# An antibody Fv against a DUF448 protein, mutation by mutation

The starting design is an antibody Fv set against a DUF448 domain-containing protein from Cellulomonadaceae.

Target sequence: MSTHVPIRSCVGCRTKDRRSALVRLVIDHRSDDHPVVTVDRSACAPGRGVWVHEHPRCLDRALTTRAFPRGLRTTRAVDLSQVTEWLHTIRR

Starting Fv: VH: QVQLVQSEAEVKKPGSSVKVSCKASGGTSNYALISWVRQAPGQGLEWMGGILPVFGATNYAQKFQGRVTITADKSTSTAYMELSSLRSEDTAVYYCARDGNDGYYYGFSGLAYWGQGTLVTVSS VL: DIQMTQSPSSLSASVGDRVTITCRASQSISEAPNWYQQKPGKAPKLLIYAASNLQSGVPSRFSGSGSGTDFTLTISSLQPEDFATYYCQQDYDSPTTFGQGTKVEIK

Backbone model:
């Protein structure tokens, strides 16, 4: 069996890393009001995703450059409320 | 309407520090980026750094890395920019500016709201 | 860092003229540039965001276009209040950067 690990780019630092070193974010389209960004820990949710290192510098860069909505290719503002809890746990 | 009010003009000696405040009123956003932009006399606009207060997420221009610190106090809706080791070429008008994002909504926006500017003069 | 180069540095025009200002990024910034107007002694004012979106309250004679590296701001019929300095800005990557500015003067 192959042990190849997929490679993805971090939207924060724009460098490649093993998929296992990154966290996937996706749009949850079940919300009626707005595109909602969710953390896809299993990396199995359907649709377009973006990847980011779970590290303060990469997250800060992604947030301050609007990398999430850009990488998710949404023309609407996205709701980050569900990822806010995740981001606060990183900064503990 | 959103208004950004900055602290008063300051005269500083070389080697000292300055801390400029920027108080937002008329609407706040957890996801609004607060940027600091300066303009030396007769010159263009120069971005110094920014903060997303809800996350404490900061980025700084490389030119100012190590000399600038940007903070925010969410309870007072006030952002601060502190520039240390001042030199005469740091004489400029310092603006705070906020993007147009609202509530938890985060998307593309320019710097929709600007403070009145704070003149910092560095002279011996 | 992504450099933003504006052209021209200055121009003279008459009321009613069509004015075009260009901004070139040193690398692709997709559709990320914003455009600002600044009058002497005043803070900049946002005109256009994300290359082509007109900010609320800005007259429709202002428009933006372009993608990738080459962008334009157009004033379809210059008015007396439009004599100012114009800046482009990329917010695609950190650090965000401004162009050098384009001064539009009365002929």
């Amino acid at each position: 069996m192959s042990t190849h690990v997929p490679i993805r780019s971090c939207v924060g630092c724009r460098t490649k890393d093993r998929r296992s070193a990154l966290v996937r974010l996706v749009i949850d389209h079940r919300s009626d009001d707005h595109p909602v960004v969710t953390v896809d820990r299993s990396a199995c949710a359907p649709g377009r995703g973006v990847w980011v290192h779970e590290h303060p510098r990469c997250l800060d860069r992604a947030l301050t450059t609007r990398a999430f909505p850009r990488g998710l290719r949404t023309t609407r503002a996205v709701d980050l409320s569900q990822v806010t809890e995740w981001l606060h746990t990183i900064r503990r | 309407q959103v208004q950004l009010v900055q602290s008063e003009a300051e005269v500083k000696k070389p080697g000292s520090s300055v801390k400029v405040s920027c108080k937002a009123s008329g609407g706040t956003s957890n996801y609004a980026l607060i940027s600091w932009v300066r303009q030396a006399p007769g010159q263009g606009l120069e971005w110094m750094g920014g903060i997303l207060p809800v996350f404490g997420a900061t980025n700084y221009a490389q030119k100012f890395q190590g000399r600038v610190t940007i903070t925010a106090d969410k309870s007072t809706s006030t952002a601060y920019m502190e520039l240390s080791s001042l030199r005469s070429e740091d004489t400029a008008v310092y603006y705070c500016a906020r993007d147009g994002n609202d509530g938890y909504y985060y998307g593309f926006s320019g710097l929709a709201y600007w403070g009145q500017g704070t003149l910092v003069t560095v002279s011996s | 860092d992504i450099q933003m180069t504006q052209s021209p540095s200055s121009l003279s025009a008459s009321v009613g003229d069509r004015v075009t200002i260009t901004c070139r990024a040193s690398q692709s910034i997709s559709e990320a540039p914003n455009w600002y107007q600044q009058k002497p002694g005043k803070a900049p004012k946002l005109l256009i965001y994300a290359a082509s979106n007109l900010q609320s309250g800005v007259p429709s004679r202002f428009s933006g276009s372009g993608s990738g590296t080459d962008f334009t701001l157009t004033i379809s019929s210059l008015q007396p209040e439009d004599f100012a300095t114009y800046y482009c800005q990329q917010d695609y990557d950190s650090p965000t950067t401004f162009g050098q500015g384009t001064k539009v003067e009365i002929k």

Both the structures and the changes in binding come from computation, not measurement. Numbering runs sequentially along each chain, and binder residues are marked heavy or light.

The Fv sits over the target helix spanning Asp60 to Thr65. Heavy Leu33, Leu52 and Phe55 cover target Thr64, Leu63 and Leu87, while CDR-H3 surrounds target Arg66, which forms salt bridges with heavy Asp99 and light Asp91. Light Asp93 pairs with target Arg14 and Arg61.

## 1. Heavy Tyr106Trp

As a result of heavy Tyr106Trp, predicted affinity is neither gained nor lost. This CDR-H3 tyrosine lies among target Leu63, Arg66, Pro69 and Leu80 and hydrogen-bonds to the target backbone. Tryptophan gives up those bonds but rests on target Phe68, Pro69 and Leu80, so its larger ring may make up the difference. Tyrosine stays.

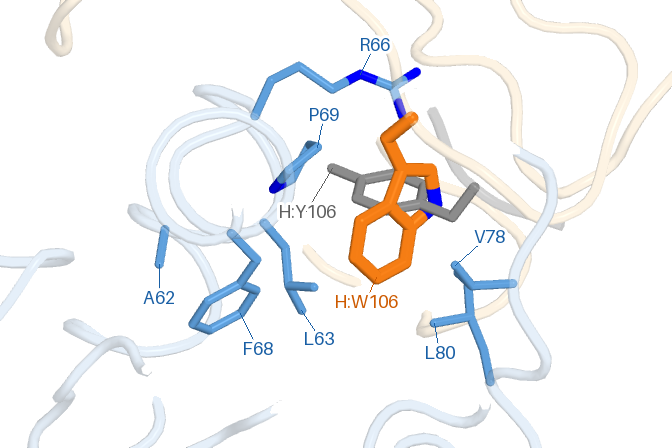
Heavy Tyr106Trp, with the old side chain gray, the new one orange and target residues, including Phe68, Pro69 and Leu80, blue. Throughout, dashed lines are the polar contacts of just the one model drawn; some don't hold up in repeat predictions, and the text doesn't count them.

## 2. Heavy Leu52Arg + Asp99Met

Carrying heavy Leu52Arg + Asp99Met, the Fv is predicted to bind far more weakly than the running best. Heavy Leu52 in CDR-H2 normally touches target Leu63, and heavy Asp99 in CDR-H3 pairs with target Arg66. The variant cannot be placed reliably. A charge against the leucine, the missing salt bridge or both could be responsible.

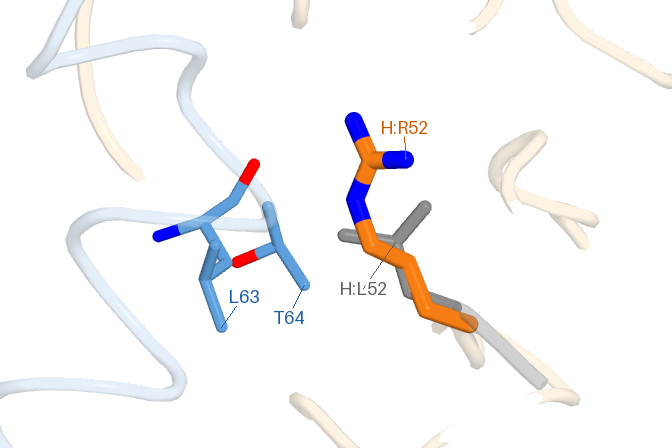
Heavy Leu52Arg near target Leu63 and Thr64, with the variant overlaid on the earlier pose.

## 3. Heavy Leu33Asp

The modelled outcome for heavy Leu33Asp, compared with the running best, is a loss. This CDR-H1 leucine rests against target Thr64, and no dependable pose emerges with aspartate. It probably removes useful packing and puts a charge where water has poor access.

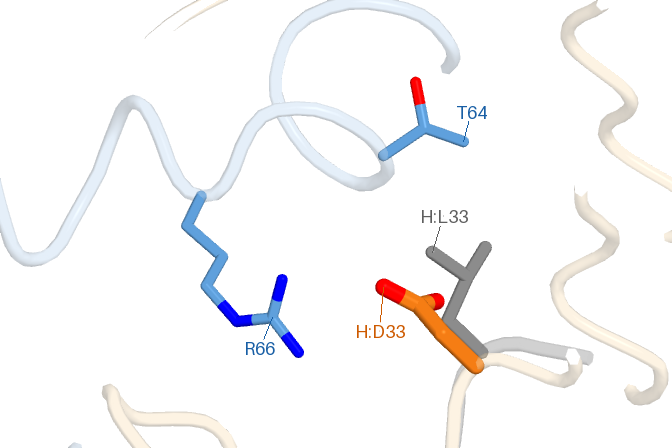
Heavy Leu33Asp beside target Thr64 and Arg66.

## 4. Heavy Asp99Arg + Asn101Leu

For heavy Asp99Arg + Asn101Leu, the computation gives much weaker binding. Heavy Asn101 only grazes target Arg66, whereas heavy Asp99 forms a salt bridge with it. The new arrangement is uncertain. Arginine facing arginine is the likelier problem, although these CDR-H3 mutations are not tested separately.

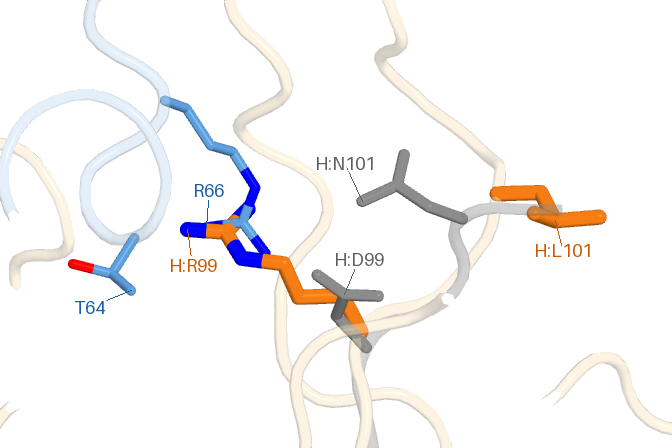
Heavy Asp99Arg + Asn101Leu near target Thr64 and Arg66, with the variant superposed on the earlier pose.

## 5. Heavy Asn59Tyr

Heavy Asn59Tyr is predicted to be affinity-neutral. In CDR-H2, the asparagine's hydrogen bond to target Thr64 gives way to ring packing across target Asp60, Arg61 and Thr64. That looks like an even trade, and the starting design remains the running best.

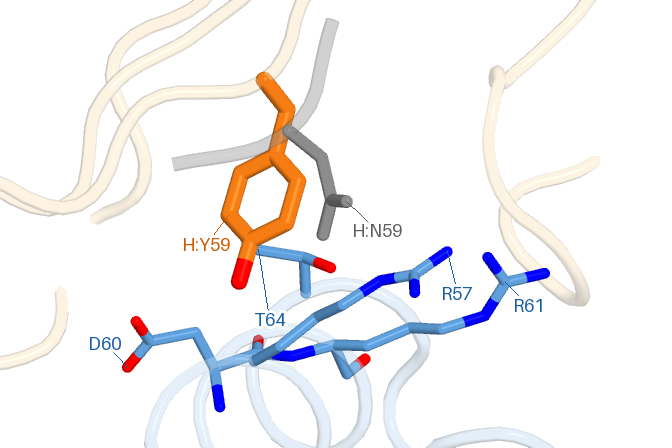
Heavy Asn59Tyr with target Asp60, Arg61 and Thr64.

## 6. Heavy Tyr31Leu

With heavy Tyr31Leu, computed affinity stays about where it was. Leucine keeps this CDR-H1 position against target Leu80 but cannot hydrogen-bond to target Thr84. Heavy Tyr104 now reaches that threonine, which may compensate. The mutation is not kept.

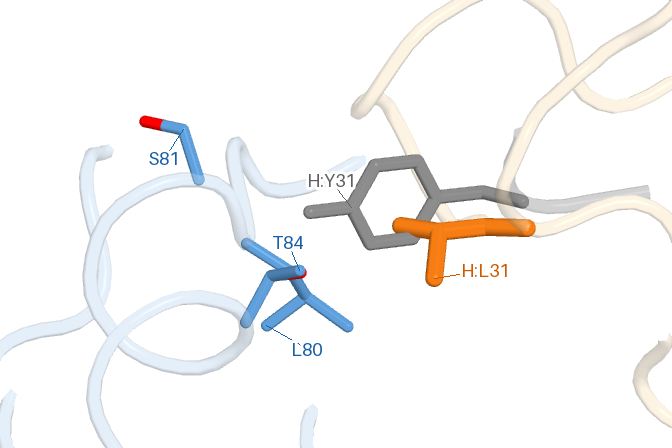
Heavy Tyr31Leu beside target Leu80, Ser81 and Thr84.

## 7. Heavy Ala57Glu

Carrying heavy Ala57Glu, the Fv is expected to be a far weaker binder than the running best. The small CDR-H2 alanine sits directly against target Asp60. The variant has no trustworthy pose to inspect, but glutamate would plausibly bring both crowding and charge repulsion.

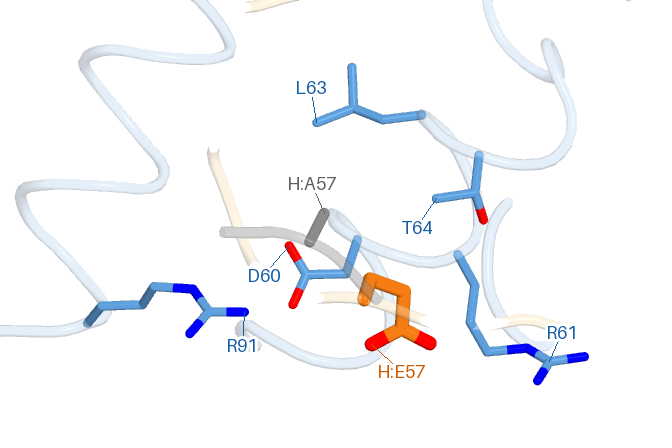
Heavy Ala57Glu with target Asp60, Arg61, Leu63 and Thr64.

## 8. Heavy Phe55Thr + Tyr106Asn

The predicted outcome for heavy Phe55Thr + Tyr106Asn is a wash, leaving the running best unchanged. In CDR-H2, threonine keeps the phenylalanine's contacts with target Leu63 and Thr84 but loses Leu87. Heavy Asn106 leaves the tyrosine's site and touches target Ala77. Meanwhile heavy Ala57 picks up target Leu63, and heavy Tyr104 picks up target His34 and Ala77, so rearrangement may offset the missing rings.

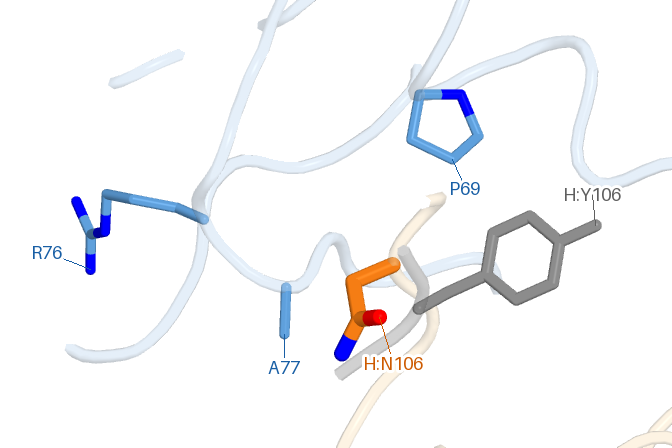
Heavy Tyr106Asn near target Pro69, Arg76 and Ala77, with the old binder overlaid on the new pose.

## 9. Heavy Tyr104His + light Tyr92Asp

Heavy Tyr104His + light Tyr92Asp is modelled as affinity-enhancing, and the pair is carried forward. In CDR-H3, heavy Tyr104 had a backbone hydrogen bond with target Leu80, while histidine only skims target Ala77 and Val78. In CDR-L3, light Tyr92 lay against target Arg14 and Arg70, which aspartate merely brushes. These thinner contacts do not explain the gain. Attraction between the new acid and the arginines might, but neither mutation can be credited alone.

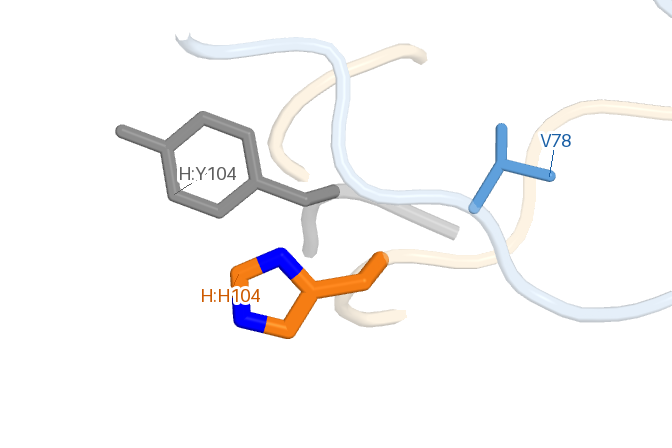
Heavy Tyr104His near target Val78, with the old binder superposed on the new pose.

## 10. Heavy Tyr106Glu

As a result of heavy Tyr106Glu, predicted affinity is lost. Glutamate still lies against target Arg66, Pro69 and Leu80, but lacks the tyrosine's hydrogen bond to the target Leu63 backbone. The earlier tryptophan and asparagine variants lose that bond without penalty, so the cost more likely comes from placing a charge in a largely nonpolar site.

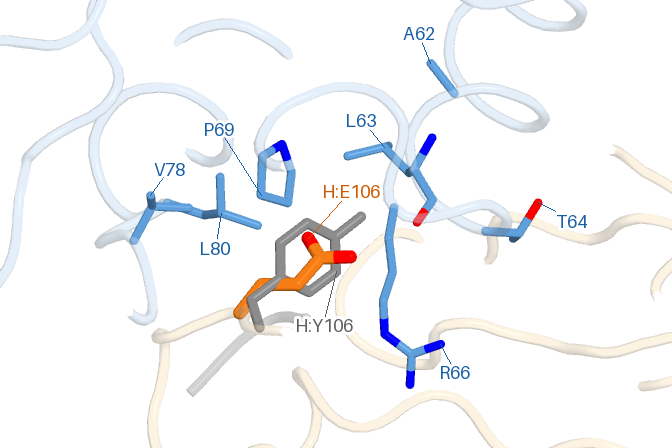
Heavy Tyr106Glu among target Leu63, Arg66, Pro69, Val78 and Leu80.

## 11. Heavy Ser109Leu

Carrying heavy Ser109Leu, the Fv is predicted to bind more strongly, and it becomes the running best. Neither serine nor leucine holds a consistent target contact at this stage, so the effect looks indirect. Heavy Tyr105 takes over the hydrogen bond to the target Leu63 backbone from heavy Tyr106, heavy His104 settles on target Ala77, and heavy Tyr31 trades target Leu80 for Arg66. Leucine may favor a different seating of CDR-H3.

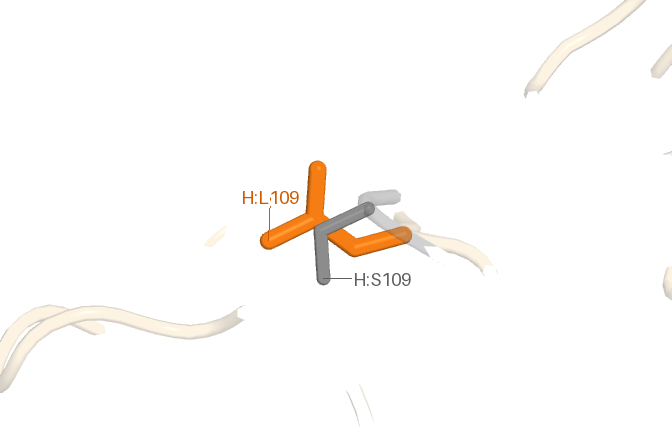
Heavy Ser109Leu, with no target residue near enough to be drawn.

## 12. Heavy Gly107Asp

The computed outcome for heavy Gly107Asp, against the running best, is a large loss. This CDR-H3 glycine lies at the fringe of target Arg66, Pro69 and Arg70, yet aspartate finds no lasting partner there. The Fv shifts, and the salt bridge between heavy Asp99 and target Arg66 breaks. The loop probably needs glycine's small size or backbone freedom.

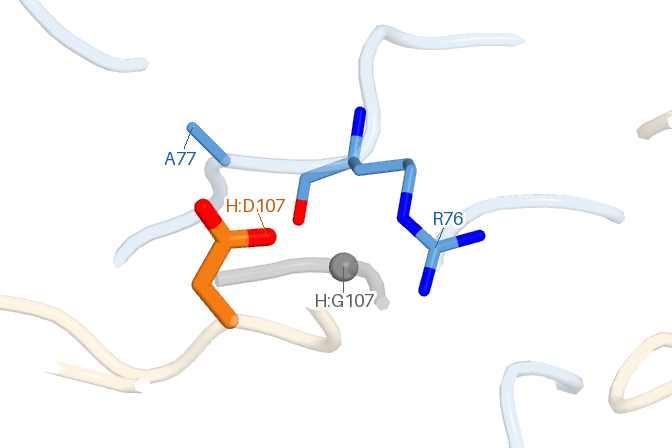
Heavy Gly107Asp near target Arg76 and Ala77, with the old binder overlaid on the new pose.

## 13. Heavy Asn59His + light Asp92Gly

For heavy Asn59His + light Asp92Gly, the computation gives far weaker binding. Histidine leaves the asparagine's partner, target Thr64, for Arg61 and Thr65. The backbone hydrogen bond at light position 92 switches from target Arg14 to Arg70, and the Fv moves on the target. Since heavy position 59 tolerates tyrosine, losing the acid beside the arginines is a reasonable suspect, though histidine could also contribute.

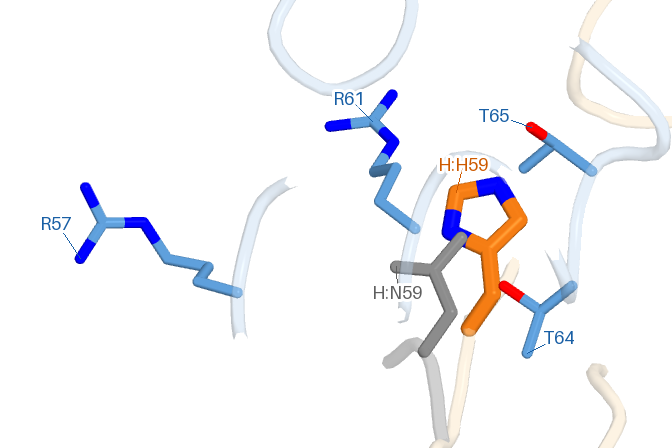
Heavy Asn59His with target Arg61, Thr64 and Thr65.

## 14. Light Thr96Phe

Light Thr96Phe is predicted to enhance affinity and joins the running best. The CDR-L3 threonine makes no persistent contact, whereas phenylalanine reaches target Thr65. Heavy Leu109 now also meets target Thr65 and Arg66, and heavy Asn59 regains its hydrogen bond to target Thr64. The ring seems to fill a gap where both chains meet the helix.

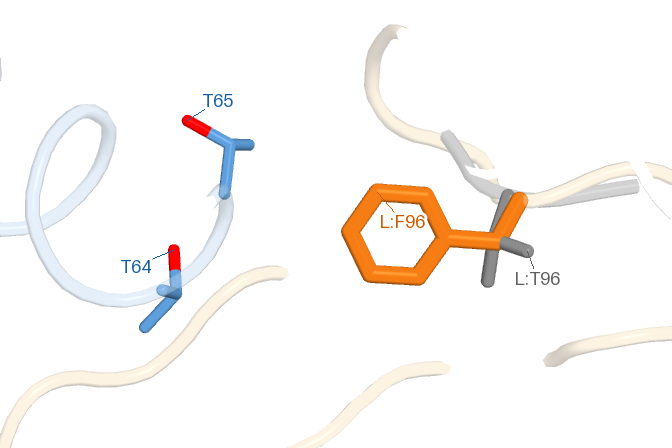
Light Thr96Phe beside target Thr64 and Thr65.

## 15. Light Phe96His

As a result of light Phe96His, modelled affinity falls sharply. Histidine hydrogen-bonds to the target Thr64 backbone but gives up the packing on Thr65, and heavy Leu109 comes away from target Thr65 and Arg66. A polar bond is apparently a poor substitute for this nonpolar cluster.

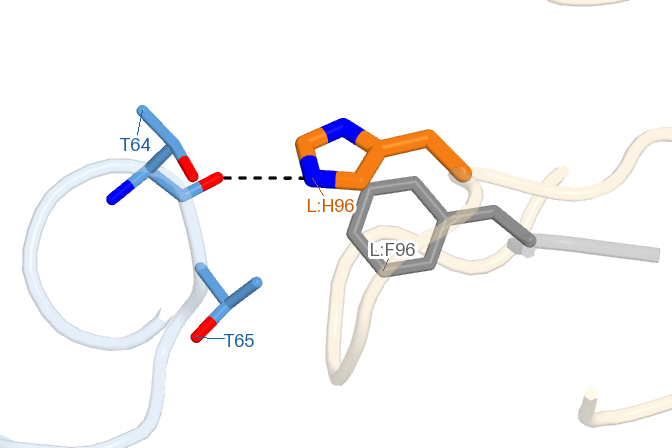
Light Phe96His beside target Thr64 and Thr65.

## 16. Heavy Asp99Thr + Leu109Phe

Carrying heavy Asp99Thr + Leu109Phe, the Fv is expected to bind much more weakly than the running best. Threonine loses the salt bridge to target Arg66, while phenylalanine keeps the leucine's contact with that arginine but not with target Thr65. The pose changes too. Every variant lacking heavy Asp99 has fared badly, which points to the salt bridge, although each carries a second mutation.

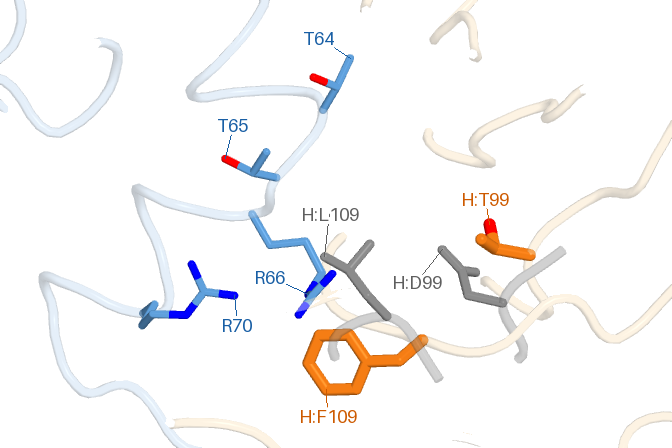
Heavy Asp99Thr + Leu109Phe with target Thr64, Thr65, Arg66 and Arg70.

## 17. Heavy Tyr105Gly

The predicted outcome for heavy Tyr105Gly, relative to the running best, is a large loss. By now this CDR-H3 tyrosine fills the site first held by heavy Tyr106, lying among target Arg66, Pro69, Val78 and Leu80 and hydrogen-bonding to the target backbone at Leu63 and Val78. Glycine hardly reaches that surface, presumably leaving the site unfilled.

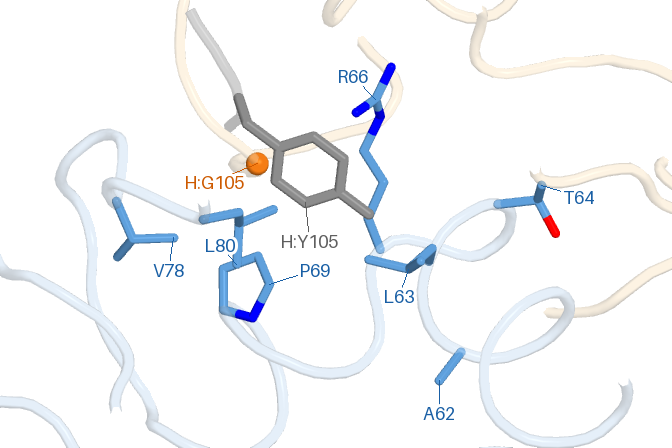
Heavy Tyr105Gly among target Leu63, Arg66, Pro69, Val78 and Leu80.

## The final design and what the target wants

The overall best carries heavy Tyr104His + heavy Ser109Leu + light Tyr92Asp + light Thr96Phe. It is predicted to bind far better than the start, and its interface is modelled with confidence.

Final Fv: VH: QVQLVQSEAEVKKPGSSVKVSCKASGGTSNYALISWVRQAPGQGLEWMGGILPVFGATNYAQKFQGRVTITADKSTSTAYMELSSLRSEDTAVYYCARDGNDGHYYGFLGLAYWGQGTLVTVSS VL: DIQMTQSPSSLSASVGDRVTITCRASQSISEAPNWYQQKPGKAPKLLIYAASNLQSGVPSRFSGSGSGTDFTLTISSLQPEDFATYYCQQDDDSPFTFGQGTKVEIK

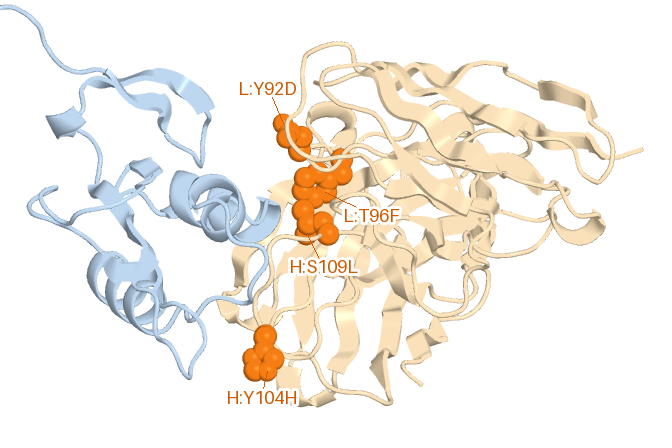
The whole final complex, with the target pale blue, the binder pale orange and side chains that differ from the start as orange spheres.

The predictions favor acids facing the target's arginines. Heavy Asp99 pairs with target Arg66, light Glu31 and Asp91 with target Arg70, light Asp92 with target Arg14, and light Asp93 with target Arg14 and Arg61.

They also favor nonpolar cover along the helix: heavy Leu33 on target Thr64, heavy Leu52 and Phe55 on target Leu63, and light Phe96 with heavy Leu109 on target Thr65. In the final pose, the site lined by target Pro69, Val78 and Leu80 appears to need a bulky side chain, supplied by heavy Tyr105. Heavy positions 31, 59 and 106 accept some uncharged replacements, at least in the starting design.

The predictions argue against acids at heavy positions 33, 57, 106 and 107, even where an arginine is close, and against histidine in place of light Phe96. They suggest keeping heavy Ala57 and Gly107 small, and leaving heavy Asp99 opposite target Arg66.